Substitutions in a minibinder against ribosomal protein L23

The target is eukaryotic 60S ribosomal protein L23.

Target sequence: MSLALPVGAVMNCADNSGAKNLYVIAVKGYKGRLNRIPVAAVGNMVMATVKKGKPELRKKVMMAVVIRQRKPWRRKDGVFIYFEDNAGVIVNAKGEMKGSAITGPVAKECAELWPRIASAAGTIF

Starting binder sequence: EERRALKQFADIIEVLLEYLERVPDPEIKESAINLVKEYADIVEPIMDKEARERFEKAIKERNLEEILKVVKELLQ

Backbone model:
Amino acid sequence: MSLALPVGAVMNCADNSGAKNLYVIAVKGYKGRLNRIPVAAVGNMVMATVKKGKPELRKKVMMAVVIRQRKPWRRKDGVFIYFEDNAGVIVNAKGEMKGSAITGPVAKECAELWPRIASAAGTIF
Amino acid sequence: EERRALKQFADIIEVLLEYLERVPDPEIKESAINLVKEYADIVEPIMDKEARERFEKAIKERNLEEILKVVKELLQ
Repeated sequence: MSLALPVGAVMNCADNSGAKNLYVIAVKGYKGRLNRIPVAAVGNMVMATVKKGKPELRKKVMMAVVIRQRKPWRRKDGVFIYFEDNAGVIVNAKGEMKGSAITGPVAKECAELWPRIASAAGTIF
Repeated sequence: EERRALKQFADIIEVLLEYLERVPDPEIKESAINLVKEYADIVEPIMDKEARERFEKAIKERNLEEILKVVKELLQ
């Protein structure tokens, strides 16, 4: 699994919706420029498909929010942080989760932007 | 605000069109239309009557290209 989440990357699905992974096809809000590939980070909403999981979830385009990333980043307090995997959760247009529970930690940056995800999180780092 | 929401909506539709060119699957297309309808609730207050009628017709026809055209005209 790569450190970054460009279009075409696969991340784990951390919710209990039945999806096991998410294939990123676009990053919401990223300004398009010719010859530039969008890259997602924690807290970003992405457009994705499920490549592995329940049949009813495959062959569908859905929105997801990145909750963990392997690529390190520096927080405002100077702490350097990264997670062991790239992971996201499935949401609707309003940011409401499809699943009811999240496996593993949620980055603080994501929880601050997405109250519904924060509510489902067991651990926020 | 309103313009930013329209631009994001247009970007979503453009991505769906590009993806469907590479993966021409009717089930994915229907899912894409449903996703567009879900986002339309966010931008519908910005549309005038003529834009809404044209938008609804394009959804019935499963014409993502026409939907994108309507949204881009609102951005002008």

All structures and binding effects described here are computed predictions, with no measurement behind them.

The starting binder serves as the first reference. Its substitution p.Leu35Gln, in helix 2, ranks far lower. Leu35 rests against target Met63, whereas the glutamine design cannot be placed reliably on the target. A polar amide is probably a poor partner for this hydrophobic surface, and leucine stays.

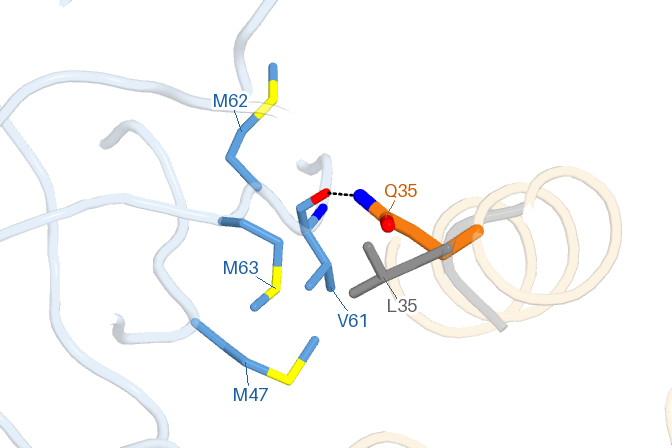
Binder p.Leu35Gln, with the old side chain in gray, the new one in orange, and target Met47, Val61, Met62 and Met63 in blue. The close-ups each come from a single predicted structure, whose polar contacts are dashed; the description keeps to bonds found in a majority of the models.

With p.Lys7Met, in helix 1, the binder is predicted to bind better. Lys7 has no lasting contact with the target, but methionine lies against target Arg33. Removing a positive charge near arginine while adding a nonpolar contact plausibly helps, as may a salt bridge that appears between binder Asp25 and target Lys59. This design becomes the reference.

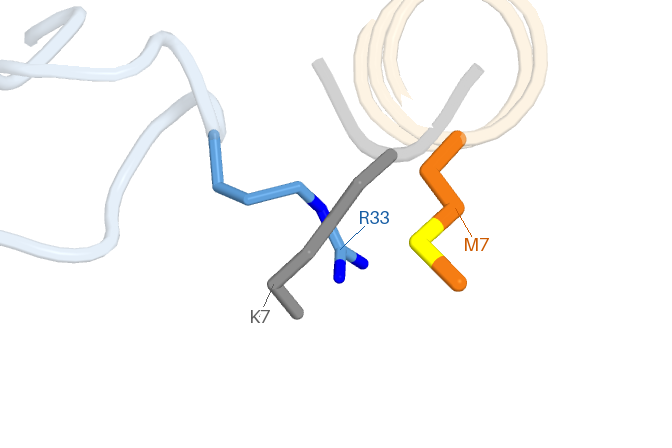
Binder p.Lys7Met beside target Arg33.

The helix 2 substitution p.Ser31Trp ranks far below the reference. Ser31 sits against target Lys60 and hydrogen-bonds to the backbone of target Val61. Tryptophan yields no dependable bound arrangement, which suggests that its large ring cannot replace a small hydroxyl group so close to the target's main chain.

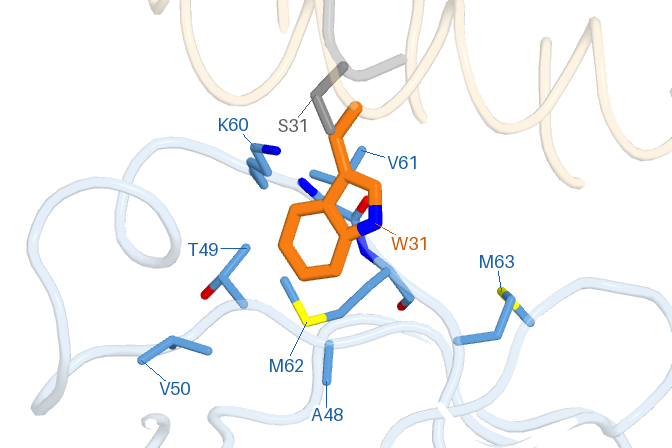
Binder p.Ser31Trp laid onto the earlier design's pose, among target residues including Thr49, Lys60, Val61 and Met63.

Also in helix 2, p.Ile42Asn ranks higher and is carried forward. Ile42 touches target Ala93, while asparagine holds no steady target contact in this model. A polar residue may suit a partly exposed position, but the contacts themselves do not explain the gain.

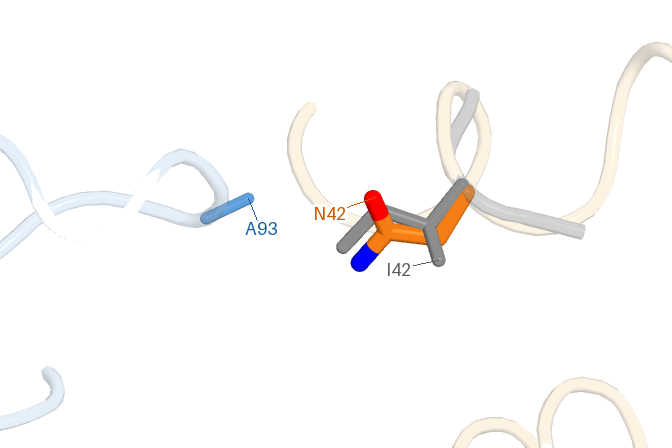
Binder p.Ile42Asn with target Ala93.

A design carrying p.Asp11Asn, in helix 1, is predicted to bind worse. Asp11 forms salt bridges with target Arg33 and Arg36, packs against target Arg33 and Leu34, and hydrogen-bonds to the Leu34 backbone. Asparagine keeps the packing and the hydrogen bond but loses the salt bridges. Since the side chains are similar in shape, the missing charge is the likely cause. A new contact between binder Gln8 and target Gly32 does not compensate, and aspartate is retained.

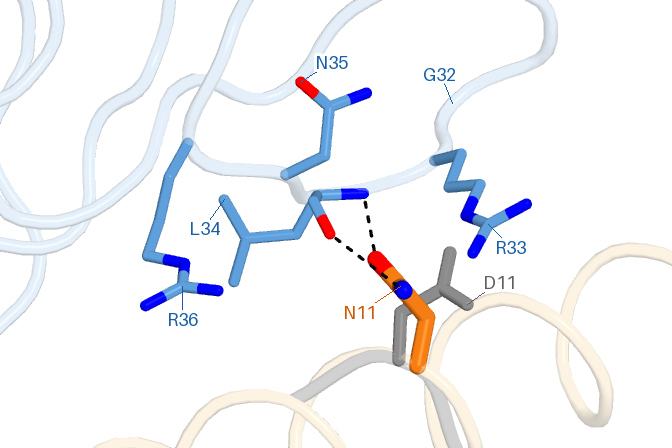
Binder p.Asp11Asn alongside the target segment from Gly32 to Arg36.

In the loop between the binder's first two helices, p.Asp25Glu ranks lower. The salt bridge from Asp25 to target Lys59 disappears, and glutamate finds no regular partner. Charge is conserved here, so the extra methylene presumably leaves the carboxylate less well positioned. The reference is unchanged.

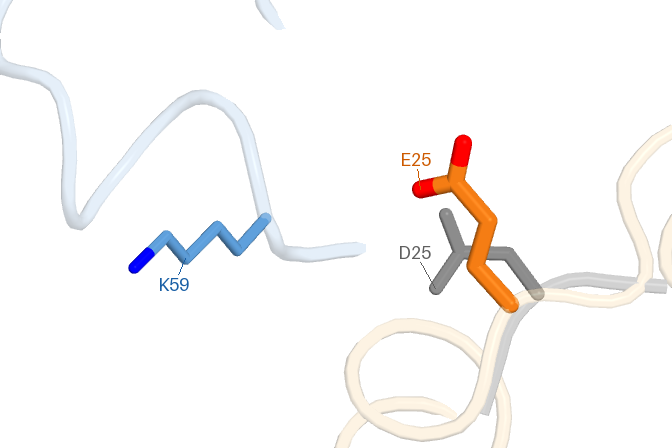
Binder p.Asp25Glu near target Lys59.

Introducing p.Ala32Pro into helix 2 gives a design that ranks far lower. Ala32 only grazes target Val61, and proline makes no stable contact, yet the whole binder shifts. Binder Leu16, Tyr19 and Ser31 lose their packing on target Val61, Thr49 and Lys60, respectively. In exchange, binder Arg22 hydrogen-bonds to the backbone of target Ile25, binder Asp25 pairs with target Lys51, and binder Ile28 meets target Thr49. Proline lacks the backbone hydrogen-bond donor that a helix uses, so distortion of helix 2 may underlie the rearrangement.

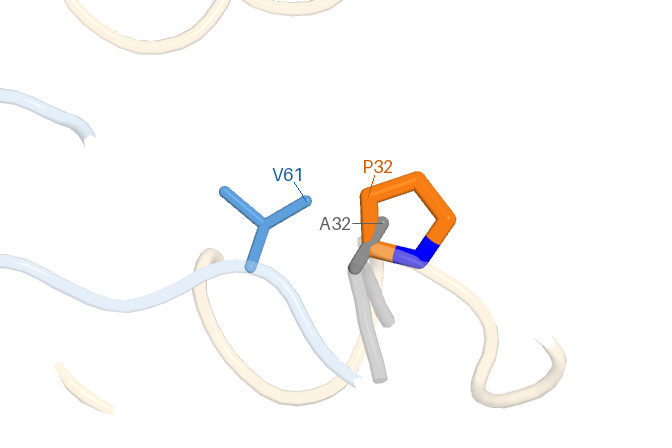
Binder p.Ala32Pro next to target Val61.

The design with p.Tyr19Gln, in helix 1, is predicted to bind much worse. Tyr19 spreads across target Ile25, Thr49 and Val61, and with glutamine no convincing complex emerges. The broad aromatic ring appears to cover these branched side chains in a way that a flexible amide cannot.

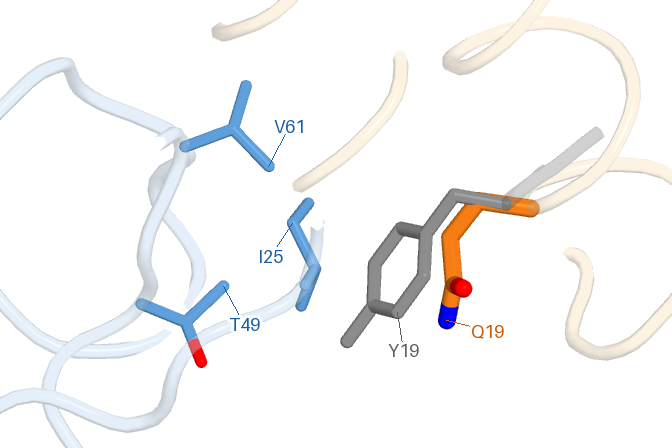
Binder p.Tyr19Gln superimposed on the earlier design's pose, with target Ile25, Thr49 and Val61.

Made together, p.Val36Ala and p.Tyr39Trp in helix 2 and p.Glu50Arg in helix 3 rank far lower, and the set is dropped. Of the original residues, only Tyr39 consistently touches the target, at Met63 and Ala93. The new design has no well-defined binding position. Either the interface or the binder's own fold could be affected, and the loss cannot be assigned to any one substitution.

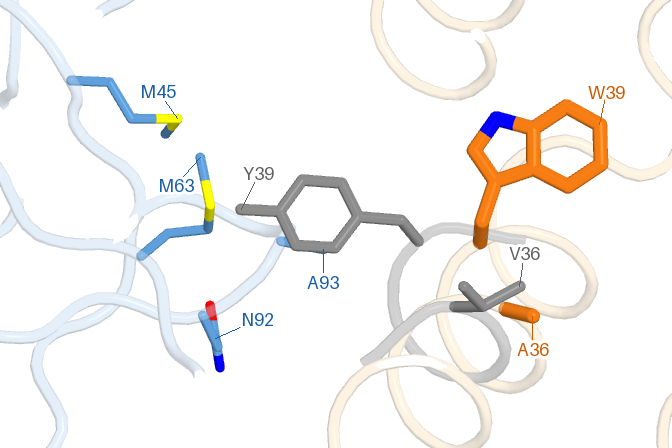
Binder p.Tyr39Trp and p.Val36Ala laid onto the earlier design's pose, with target Met45, Met63, Asn92 and Ala93.

Back at binder position 31, p.Ser31Leu ranks far lower. Leucine has no hydroxyl to offer the backbone of target Val61, needs more room beside target Lys60, and leaves the placement of the binder uncertain. Taken with the tryptophan result, this points to a need for small size, hydrogen bonding or both.

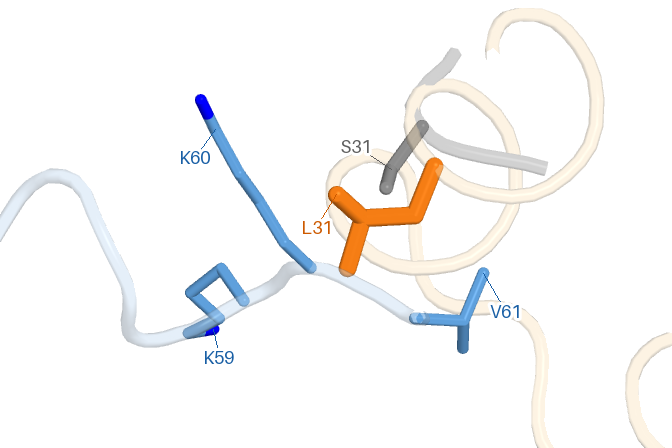
Binder p.Ser31Leu superimposed on the earlier design's pose, with target Lys59, Lys60 and Val61.

With p.Leu35Pro, predicted binding is far worse. In the reference, Leu35 contacts target Val61 and Met63; the proline design settles into no reliable complex. Proline may disturb helix 2, although the similar result with glutamine suggests that losing leucine's hydrophobic packing is costly in itself.

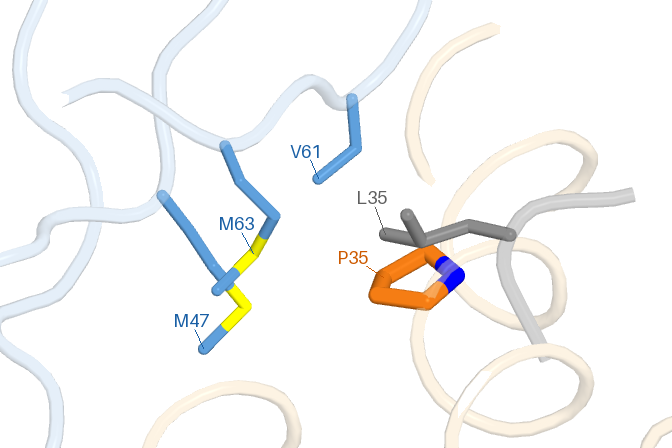
Binder p.Leu35Pro facing target Met47, Val61 and Met63.

The substitution p.Asp11Leu ranks far lower than the reference. Aspartate's salt bridges to target Arg33 and Arg36 vanish, along with its packing and its hydrogen bond to the backbone of target Leu34. Leucine merely brushes target Val27, Lys28 and Gly29. The penalty exceeds that of asparagine, consistent with separate contributions from charge and from the contacts that asparagine preserves.

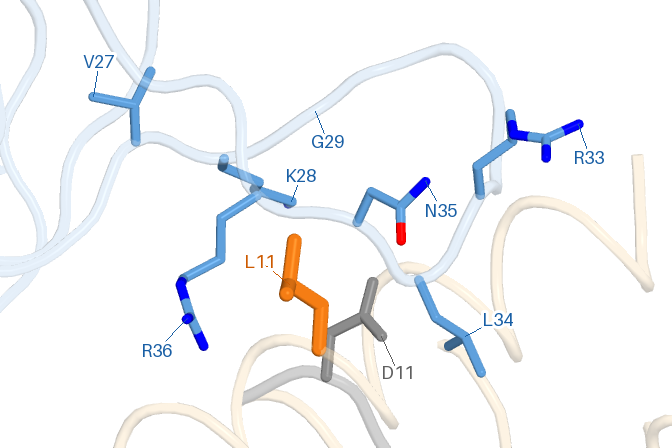
Binder p.Asp11Leu with target Val27 to Gly29 and Arg33 to Arg36.

One turn earlier in helix 1, p.Gln8Leu is predicted to bind better. Gln8 hydrogen-bonds to the backbone of target Gly32, whereas leucine lies against target Lys28 and Met45. Binder Ile12 also gains a contact with target Met47. Methionine and the hydrocarbon part of lysine are suitable partners for leucine, and the added packing seems to outweigh the lost hydrogen bond. The reference now includes Leu8 along with Met7 and Asn42.

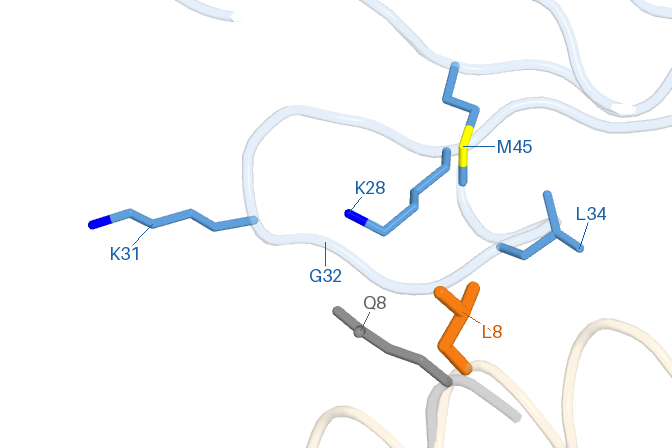
Binder p.Gln8Leu among target Lys28, Lys31, Gly32, Leu34 and Met45.

The combination of p.Val15Ala in helix 1 with p.Glu27Ser and p.Leu35Ala in helix 2 ranks far lower. Val15 contacts target Ala26, Leu34, Asn35 and Met47, Glu27 just reaches target Lys59, and Leu35 covers target Val61 and Met63. With all three shortened, the model gives no trustworthy binding position. Lost hydrophobic packing would fit the other results at position 35, but the individual effects are not separated.

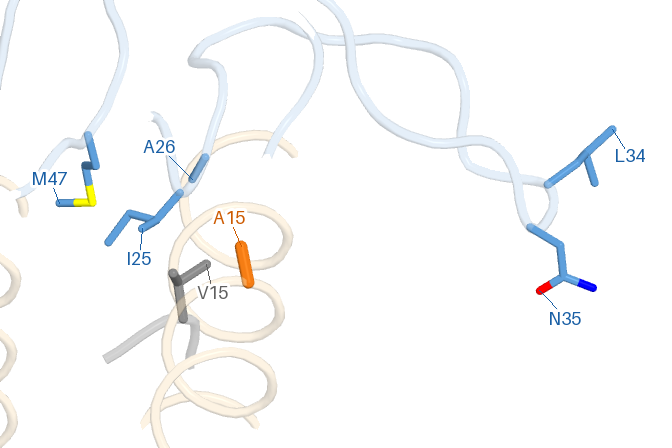
Binder p.Val15Ala with target Ile25, Ala26, Leu34, Asn35 and Met47.

A design combining p.Val15Ser and p.Glu21Arg in helix 1 with p.Tyr39Trp in helix 2 ranks higher and becomes the reference. Trp39 keeps tyrosine's contacts with target Met63 and Ala93 and extends to Met45 and Asn92. Ser15 retains only target Met47 among valine's partners but adds a hydrogen bond to target Lys28. Binder position 21 has no steady target contact before or after. Meanwhile, binder Met7 and Asp11 let go of target Arg33, and Asp11 engages Lys28 through packing, a salt bridge and a backbone hydrogen bond.

Wider aromatic coverage and the polar network around target Lys28 could both contribute, though no substitution is isolated. Because p.Tyr39Trp also occurs in a design that ranks far lower, the accompanying residues evidently matter.

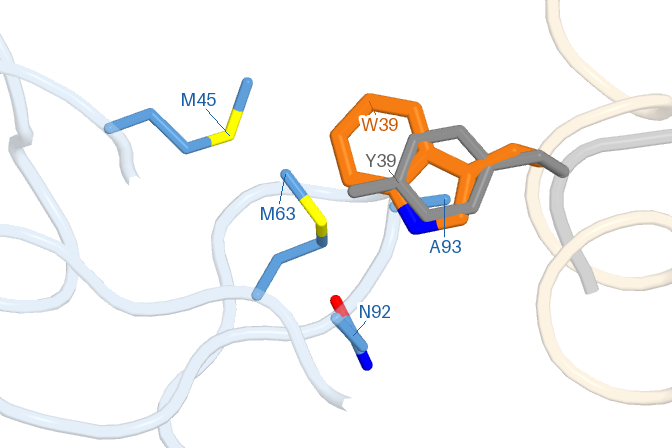
Binder p.Tyr39Trp against target Met45, Met63, Asn92 and Ala93.

In helix 4, p.Lys72Arg leaves the ranking about the same and is not kept. Neither side chain has a persistent target contact, and the positive charge is preserved.

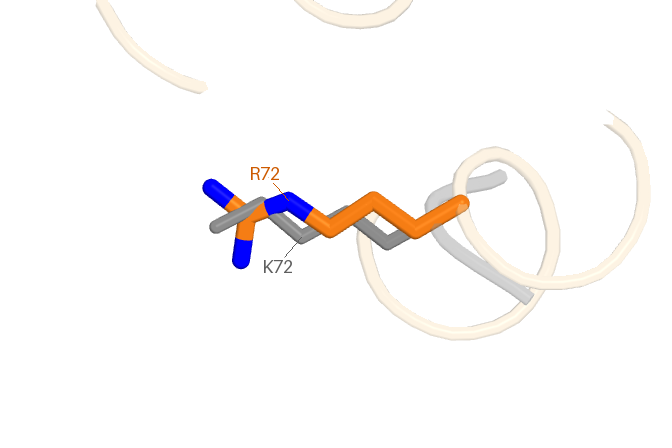
Binder p.Lys72Arg, with no target residue close enough to draw.

Predicted binding is essentially unchanged by p.Ile13Val, so isoleucine remains. Although this position belongs to helix 1, neither residue engages the target steadily, and the binder seems to tolerate the slightly smaller side chain.

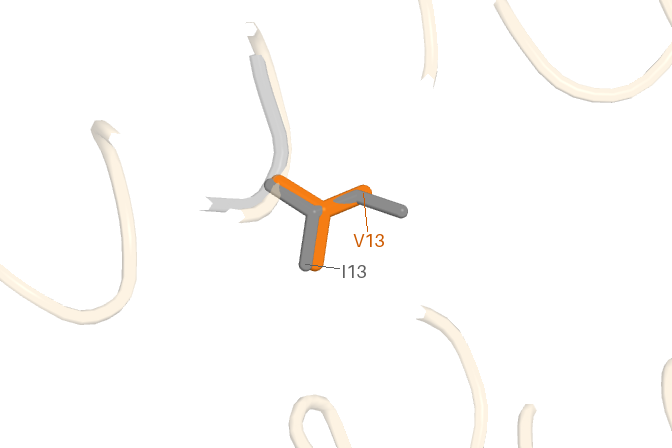
Binder p.Ile13Val, with no target residue within drawing range.

Near the start of helix 1, p.Glu2Arg ranks about level with the reference and is not adopted. Neither glutamate nor arginine has a regular partner on the target, which probably explains why reversing the charge matters so little.

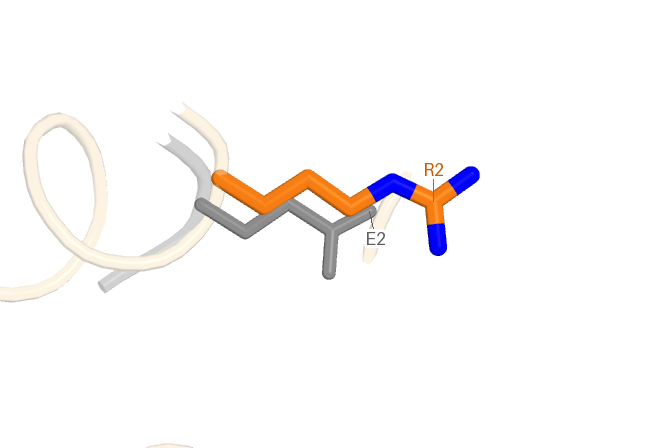
Binder p.Glu2Arg, with no target residue near enough to show.

The best design overall carries p.Lys7Met, p.Gln8Leu, p.Val15Ser, p.Glu21Arg, p.Tyr39Trp and p.Ile42Asn. It ranks far higher than the starting binder, and its interface is predicted with confidence.

Final binder sequence: EERRALMLFADIIESLLEYLRRVPDPEIKESAINLVKEWADNVEPIMDKEARERFEKAIKERNLEEILKVVKELLQ

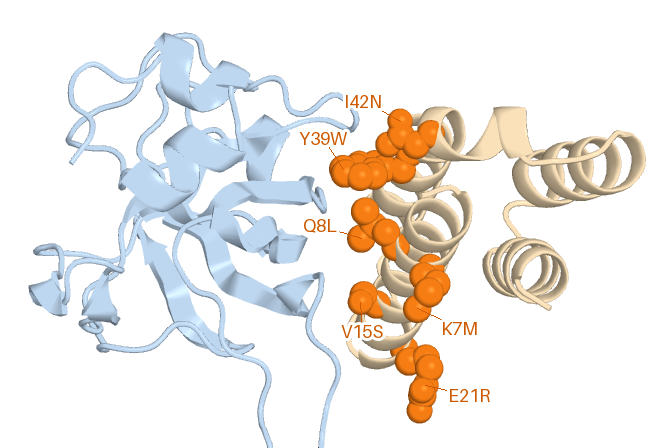
The whole final complex, with the target in pale blue, the binder in pale orange and side chains that differ from the start as orange spheres.

Against this target, the predictions favor two helices that lay hydrophobic side chains over its methionine-rich strands. Binder Leu8, Ile12, Leu16, Leu35 and Trp39 together cover target Met45, Met47, Val61 and Met63, while the ring of binder Tyr19 spans target Ile25, Thr49 and Val61. Single substitutions support leucine at positions 8 and 35 and tyrosine at 19. Trp39 and Ser15 are supported only as part of a combination.

Around this patch, the favored polar residues match their partners in charge and length. Binder position 11 suits aspartate, which pairs with target Arg33 and Arg36 or, in the best design, joins Ser15 at target Lys28. Position 25 suits aspartate over glutamate opposite target Lys59, and position 31 a small serine at the backbone of target Val61. Binder Glu38 and Asn42 both hydrogen-bond to the backbone of target Ala93 in the final model. The predictions argue against bulk at binder position 31, loss of charge at 11, glutamine at 19 or 35, and proline within helix 2, while the single substitutions tried away from the interface make little difference.